Fitting a nanobody to an acyl carrier protein

A surface that mixes hydrophobic side chains with carboxylates poses an awkward problem: a binder must exclude water from the first without leaving the second buried and unpaired. The target here, an acyl carrier protein from Actinomycetes, offers such a surface to a nanobody. All structures and all changes in binding described below are computed, and none has been checked by experiment.

Target sequence: MTTQAGAPEAAEAEDHVLRTIRKVISEIARIEPEELQLDSPVSGLRNVDSIILLEIVVRTEVELDIEIDEQDLFDISTVRDFLGFCRNATASKD

Starting nanobody: QVQLVETGGGLVQPGGSLRLSCTASGFTVSTYYMTWYRQAPGKQRELVAVILRKGDTTNYTDSVRGRFTISRDNTKNMVYLQMNSLKPEDTAVYYCNVLAAESWGQGTQVTVSS

The predicted pose of the binder on its target:
Amino acid sequence: MTTQAGAPEAAEAEDHVLRTIRKVISEIARIEPEELQLDSPVSGLRNVDSIILLEIVVRTEVELDIEIDEQDLFDISTVRDFLGFCRNATASKD
Amino acid sequence: QVQLVETGGGLVQPGGSLRLSCTASGFTVSTYYMTWYRQAPGKQRELVAVILRKGDTTNYTDSVRGRFTISRDNTKNMVYLQMNSLKPEDTAVYYCNVLAAESWGQGTQVTVSS
């Protein structure tokens, strides 16, 4: 029995991606997930320097089974930016 | 299967240099973010340097920036860490791995002491 449907599946996928980003950032930066809104910084977070940002990216890639374009890594500033790049990578899987 | 072997450690005086080598087998280093980590006695393992998959883009923790250089040789399937201007606080076991790895090799000991 399959539960997949077009619109609900797309909404669930978006929720999953955002949930994963919040989880990974929370674990690494030690920030409550509830404090991470779309406009919240990632690269500007107090506990996140440029090398820790790459760890956030790779752990997120592993959790979502995606590959984010290396050119986009320089452009990650907010959760919204990161979410967009993850969604693009999810859509491009193959 | 997958194996990473670190070499090149040793005893060196402050201000000295060492080049660490990492030989990989069972996978292709250019398809992963490759890294060097280190673990000093009584401390947690810390990420030191990373080299990205596609370009030669690299990044470093602040304490080694400007002194250490990560590189790779895809024809030999090897990763390197050139360590210059070594300080006593660089003393640690150094490990090569893919970024976010869960398992570790033996590493190579670097000791910086007068």

Residues are numbered sequentially along each chain, not by an antibody scheme. The target's helices supply hydrophobic Ile51, Leu54, Val58, Leu73 and Phe74, with acidic Asp49, Glu55, Glu61, Glu67 and Glu70 nearby. Each mutant is made from and compared with the baseline, the best nanobody so far.

The first mutant has glutamate in place of Asn59, a CDR2 residue that rests against target Ser50 and hydrogen bonds to its side chain and backbone. Predicted affinity goes up. Glu59 gives up the backbone bond but still bonds to Ser50, and its longer side chain reaches target Ile51 and Leu54, which may explain the gain. Elsewhere, binder Ala100 meets target Arg59, and binder Arg53 loses a hydrogen bond to the backbone of target Ile68. Glu59 enters the baseline.

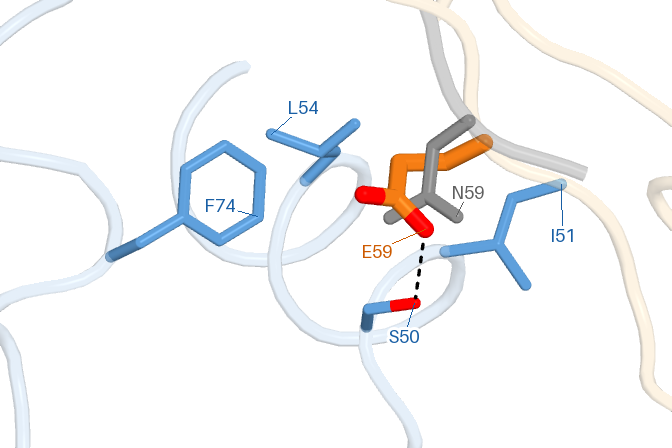
Glutamate (orange) in place of Asn59 (gray), with target Ser50, Ile51, Leu54 and Phe74 in blue. Each close-up shows one of several predicted models, with close polar atoms joined by dashes; the text counts only contacts that most of the models share.

Next come arginine in place of Tyr33 in CDR1 and phenylalanine in place of Val50 in CDR2. The tyrosine lies against target Val58, Glu70 and Leu73, and the valine against Ile51 and Leu54. According to the model, the pair likely diminishes binding. No reliable pose emerges, so contacts cannot show whether the added charge or the added bulk is responsible.

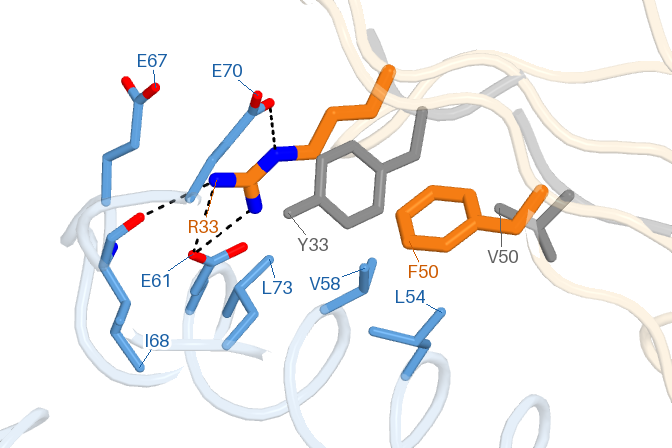
Arginine in place of Tyr33 and phenylalanine in place of Val50, with target residues including Leu54, Val58, Glu70 and Leu73.

In CDR3, a mutant has asparagine in place of Leu99 and serine in place of Ala100. The leucine touches target Leu54, Glu55 and Val58, and the alanine touches Val58 and Arg59. These substitutions are predicted to render the binder less potent. Its placement is uncertain, but small polar groups plausibly cover this partly hydrophobic helix face poorly.

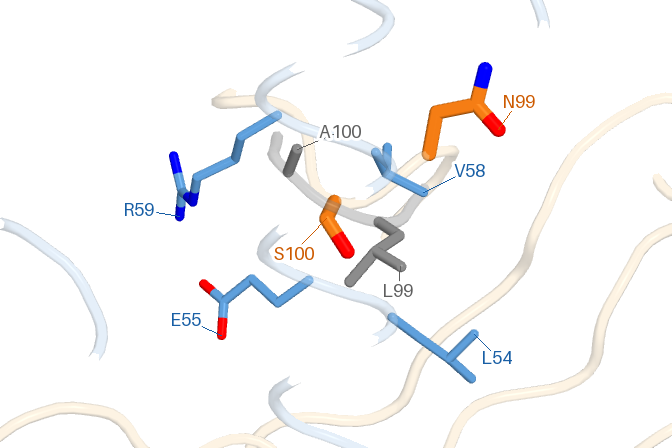
Asparagine in place of Leu99 and serine in place of Ala100, overlaid on the baseline pose with target Leu54, Glu55, Val58 and Arg59.

A CDR2 mutant has valine in place of Leu52, which contacts target Glu70 and Phe74, and threonine in place of Gly55, which has no consistent partner. Computed affinity rises. Val52 keeps only Glu70, and Thr55 makes no steady contact. Binder Arg53 regains its bond to the target's Ile68 backbone, while target Glu70 loses its contacts with binder Tyr33 and the Arg53 backbone. The loop may settle differently, but the contacts do not clearly explain the gain. Both substitutions are carried forward.

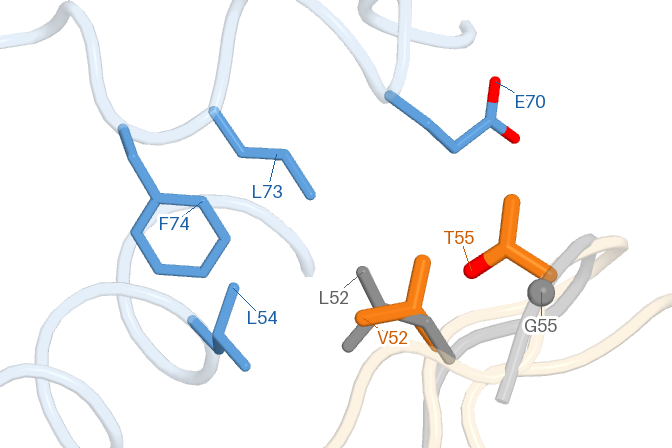
Valine in place of Leu52 and threonine in place of Gly55, with target Leu54, Glu70, Leu73 and Phe74.

The next mutant has valine in place of Tyr33 and methionine in place of Arg53. The tyrosine covers target Val58 and Leu73, while the CDR2 arginine forms salt bridges with target Glu61, Glu67 and Glu70 besides bonding to Ile68. The model suggests that binding is greatly diminished, and it gives no dependable pose. Methionine cannot form salt bridges and valine has less reach than a ring, so either could contribute.

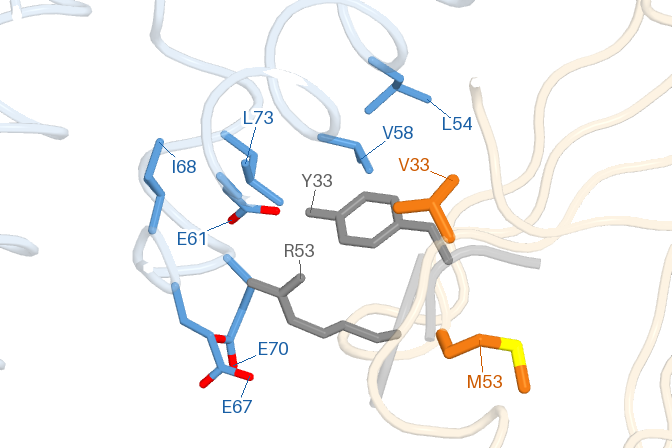
Valine in place of Tyr33 and methionine in place of Arg53, with target residues including Val58, Glu61, Glu67 and Glu70.

Isoleucine in place of Tyr33 is then paired with asparagine in place of Glu59. The ring touches target Val58 and Leu73, and the glutamate touches Ser50, Ile51 and Leu54. The pair is expected to make the binder far less potent. The complex cannot be modelled with confidence, and because Asn59 undoes an earlier gain, the isoleucine's share of the loss is unknown.

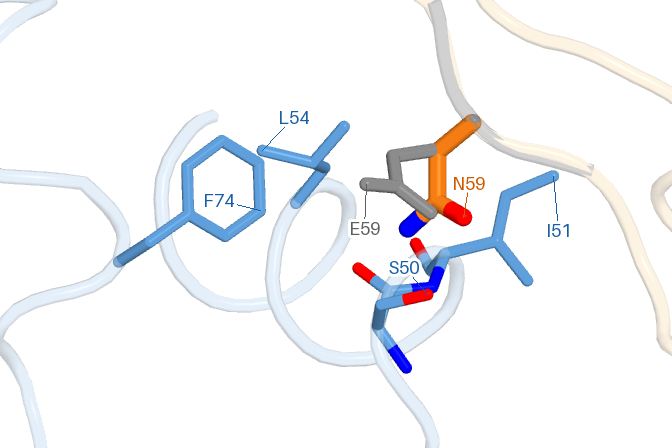
Asparagine in place of Glu59, overlaid on the baseline pose with target Ser50, Ile51, Leu54 and Phe74.

Another mutant has phenylalanine in place of Tyr33 and methionine in place of Leu99. Both old residues touch target Val58, with the tyrosine also on Leu73 and the leucine on Leu54 and Glu55. Predicted affinity increases. Met99 keeps the leucine's partners, and Phe33 adds target Leu54 to the tyrosine's, although binder Val52 draws away from target Glu70. A ring without a hydroxyl may sit more comfortably on this hydrophobic patch, and flexible methionine may adapt beside it. Their effects cannot be separated, and both join the baseline.

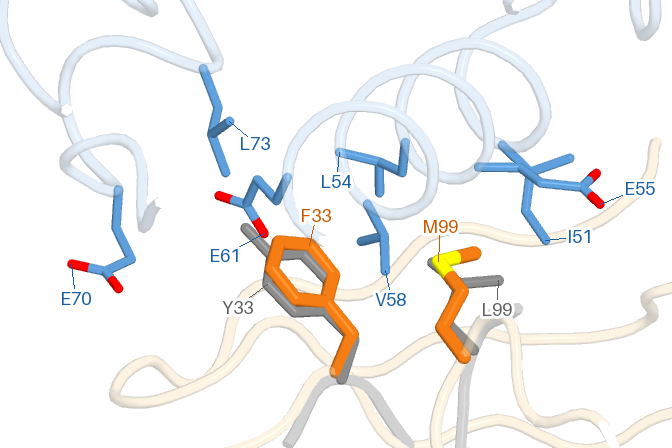
Phenylalanine in place of Tyr33 and methionine in place of Leu99, with target residues including Leu54, Glu55, Val58 and Leu73.

Tyrosine in place of Val52 comes next, with tryptophan in place of Ala100. The valine only grazes target Leu54, Glu70 and Leu73, and the alanine rests on target Arg59. By the model's account, the pair likely weakens binding greatly. Yet Tyr52 packs against Leu54 and Glu70, Trp100 lies on target Val58, and CDR2 gains hydrogen bonds to Glu70. These contacts do not explain the loss, though the large rings may be costly to accommodate.

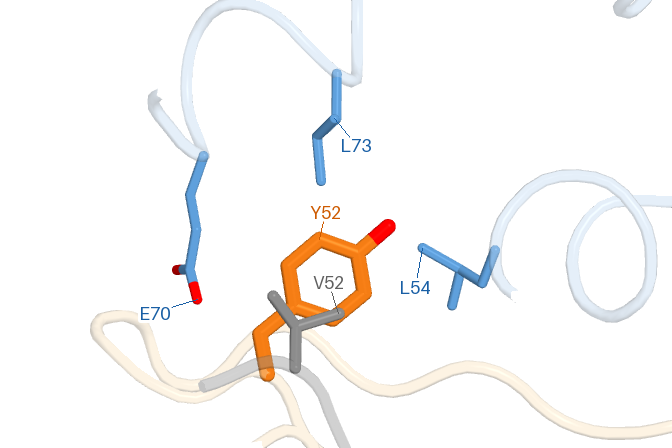
Tyrosine in place of Val52, with target Leu54, Glu70 and Leu73.

The following mutant has tyrosine in place of Phe33, which covers target Leu54, Val58 and Leu73, and lysine in place of Arg53, which bridges target Glu61, Glu67 and Glu70. In the prediction, this leaves the binder much less potent. Tyr33 loses Leu54, and Lys53 pairs only with Glu67, without the bond to target Ile68. Charge alone may be insufficient here, since arginine's broad guanidinium group can engage more partners than lysine's amine, but the tyrosine may share responsibility.

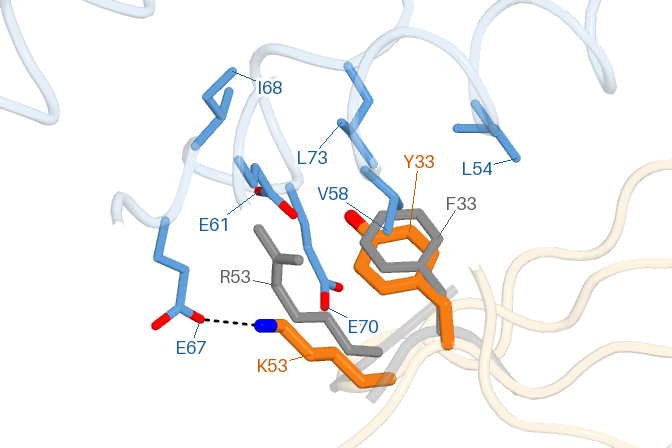
Lysine in place of Arg53 and tyrosine in place of Phe33, with target residues including Leu54, Glu61, Glu67, Ile68 and Glu70.

Within CDR2, leucine in place of Val50 accompanies proline in place of Thr57. The valine contacts target Ile51 and Leu54, and the threonine contacts target Phe74. Modelled affinity falls steeply. The new residues keep the same partners, so the contacts offer no explanation. Proline may distort the backbone, or leucine may crowd the interface.

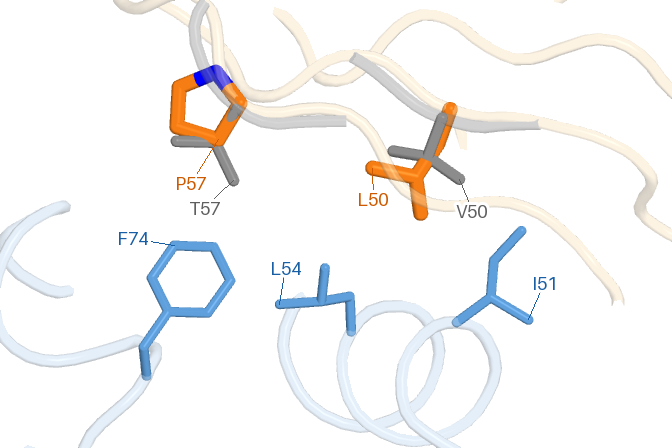
Leucine in place of Val50 and proline in place of Thr57, with target Ile51, Leu54 and Phe74.

Glutamine is then put in place of both Val50 and Glu59. Each old residue touches target Ile51 and Leu54, and the glutamate also hydrogen bonds to target Ser50. The model indicates that binding is likely much diminished. No trustworthy pose is found, but an amide at binder position 50 would be a poor partner for hydrocarbon, and a neutral residue at 59 might accept the serine's hydrogen bond less well.

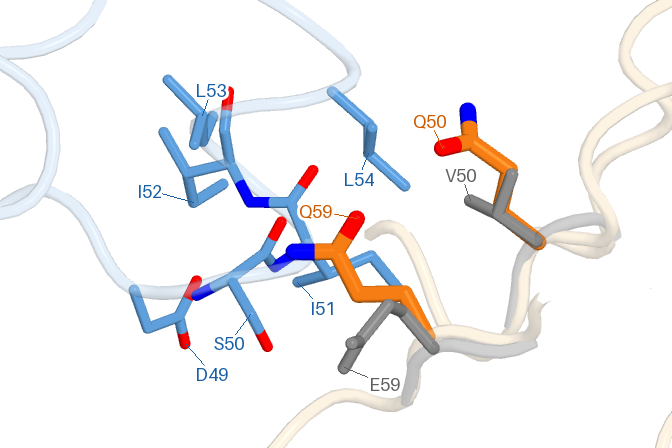
Glutamine in place of Glu59 and Val50, overlaid on the baseline pose with target residues Asp49 through Leu54.

Tyrosine in place of Phe33 returns, now with aspartate in place of Met99. Both old residues lie on target Leu54 and Val58. The substitutions render the binder less potent in the calculation. Tyr33 now touches target Val58 and Glu61, Asp99 touches target Val58 and Val62, and binder Tyr37 gains a hydrogen bond to target Glu55. Neither new residue covers Leu54, and an added carboxylate probably suits this acidic neighborhood poorly.

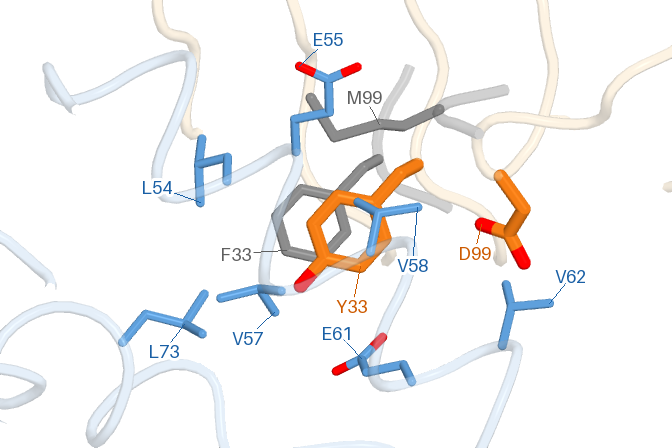
Tyrosine in place of Phe33 and aspartate in place of Met99, with target residues including Leu54, Glu55, Val58, Glu61 and Val62.

Another mutant combines tyrosine in place of Val52 with aspartate in place of Glu59. The valine lightly brushes the target, while the glutamate engages target Ser50, Ile51 and Leu54. Predicted affinity goes down. Asp59 keeps the Ser50 bond and Ile51 but falls short of Leu54. Tyr52 again meets target Leu54 and Glu70, and binder Thr57 leaves target Phe74. The rearranged packing may be the cost, though this pair cannot assign it to either substitution.

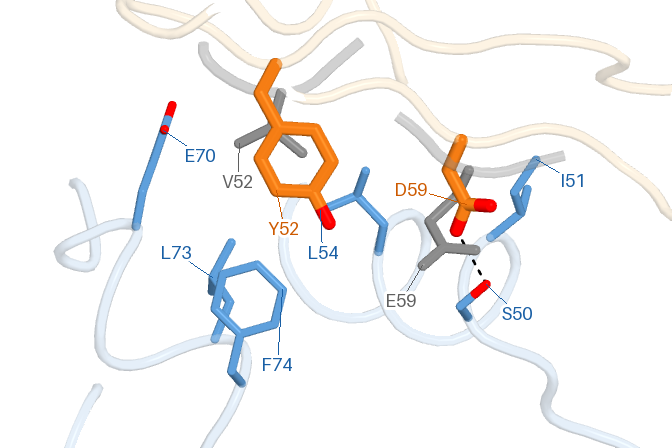
Aspartate in place of Glu59 and tyrosine in place of Val52, with target residues including Ser50, Ile51, Leu54 and Glu70.

Tyrosine in place of Phe33 is next joined by glutamine in place of Lys54. The ring covers target Leu54, Val58 and Leu73, and the CDR2 lysine forms a salt bridge with target Glu67 while resting on Glu70. From what the model says, binding likely suffers greatly. Tyr33 retains only Val58, and Gln54 has no lasting contact. Binder Arg53 and Thr57 also release target Glu70 and Phe74, respectively. Lost charge pairing and thinner packing probably both matter.

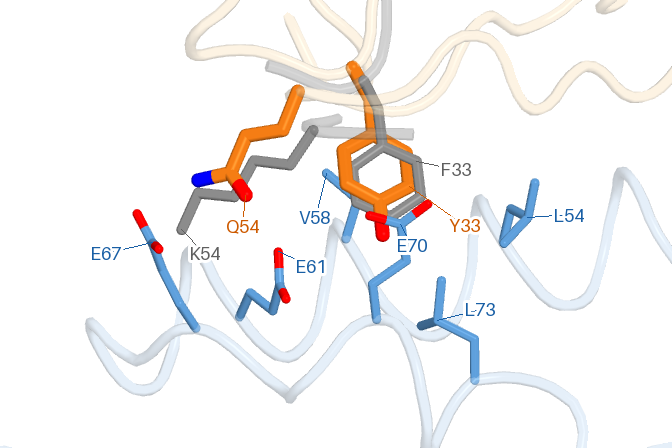
Tyrosine in place of Phe33 and glutamine in place of Lys54, with target residues including Val58, Glu67, Glu70 and Leu73.

A further mutant has tryptophan in place of Lys54, the partner of target Glu67 and Glu70, and lysine in place of Met99, which spans target Leu54, Glu55 and Val58. These are predicted to render the binder far less potent. Trp54 packs against and hydrogen bonds to Glu70 but forms no salt bridge. Lys99 merely skims target Val62, and binder Phe33 loses Leu54. Even on an acidic target, a positive charge seems a poor exchange for hydrophobic cover, although its effect is not isolated.

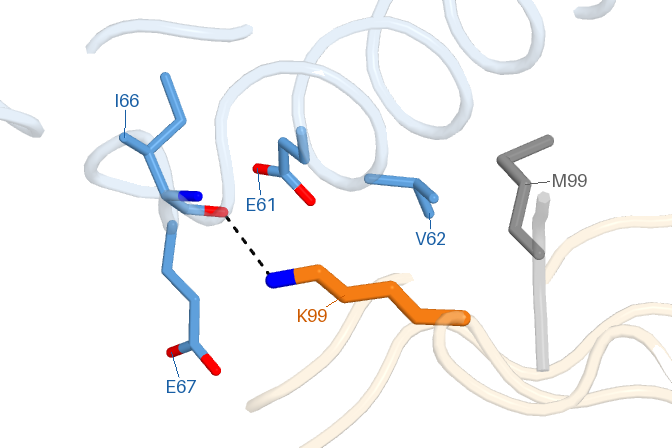
Lysine in place of Met99, with the baseline overlaid on the mutant's pose beside target Glu61, Val62, Ile66 and Glu67.

Tyrosine in place of Val52 is also tried alone, where the valine makes only glancing contact with target Leu54, Glu70 and Leu73. Computed affinity drops sharply. Tyr52 presses on Leu54 and Glu70, but binder Val50 loses target Ile51, binder Arg53 loses its salt bridge to target Glu67, and binder Thr55 leaves Glu70. The ring appears to gain contacts at its neighbors' expense. It could account for the losses in both earlier Tyr52 mutants, so neither Trp100 nor Asp59 is shown to be harmful in itself.

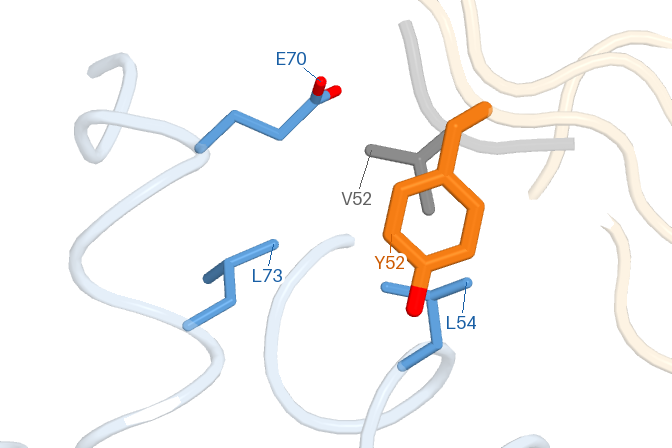
Tyrosine alone in place of Val52, with target Leu54, Glu70 and Leu73.

The best design therefore differs from the start by Phe33, Val52, Thr55, Glu59 and Met99. It is predicted to bind far better than the starting nanobody, with moderate confidence in the modelled interface.

Final nanobody: QVQLVETGGGLVQPGGSLRLSCTASGFTVSTYFMTWYRQAPGKQRELVAVIVRKTDTTEYTDSVRGRFTISRDNTKNMVYLQMNSLKPEDTAVYYCNVMAAESWGQGTQVTVSS

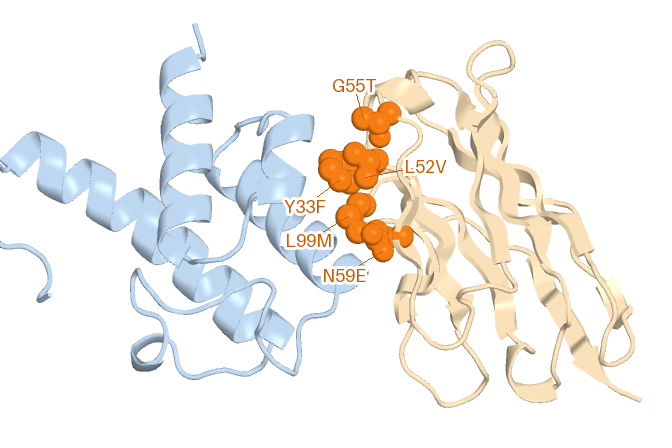
The whole final complex, with the target pale blue, the binder pale orange and the side chains that differ from the start as orange spheres.

The predictions favor a binder that covers the target's hydrophobic patch with nonpolar side chains and meets the adjacent glutamates with positive charge. Binder Phe33 and Met99 share target Leu54 and Val58, binder Val50 and framework Leu47 cover target Ile51, and binder Thr57 rests on target Phe74. Binder Arg53 engages target Glu61, Glu67 and Glu70, supported by Lys54 beside it, while binder Glu59 is long enough to bond to target Ser50 and also lie across Ile51 and Leu54.

The clearest thing to avoid is tyrosine at binder position 52, where compact valine is favored. On the weaker evidence of paired substitutions, the predictions also disfavor polar or charged residues at 99, departures from phenylalanine at 33, replacement of Arg53 or Lys54, larger residues at 50 and proline at 57.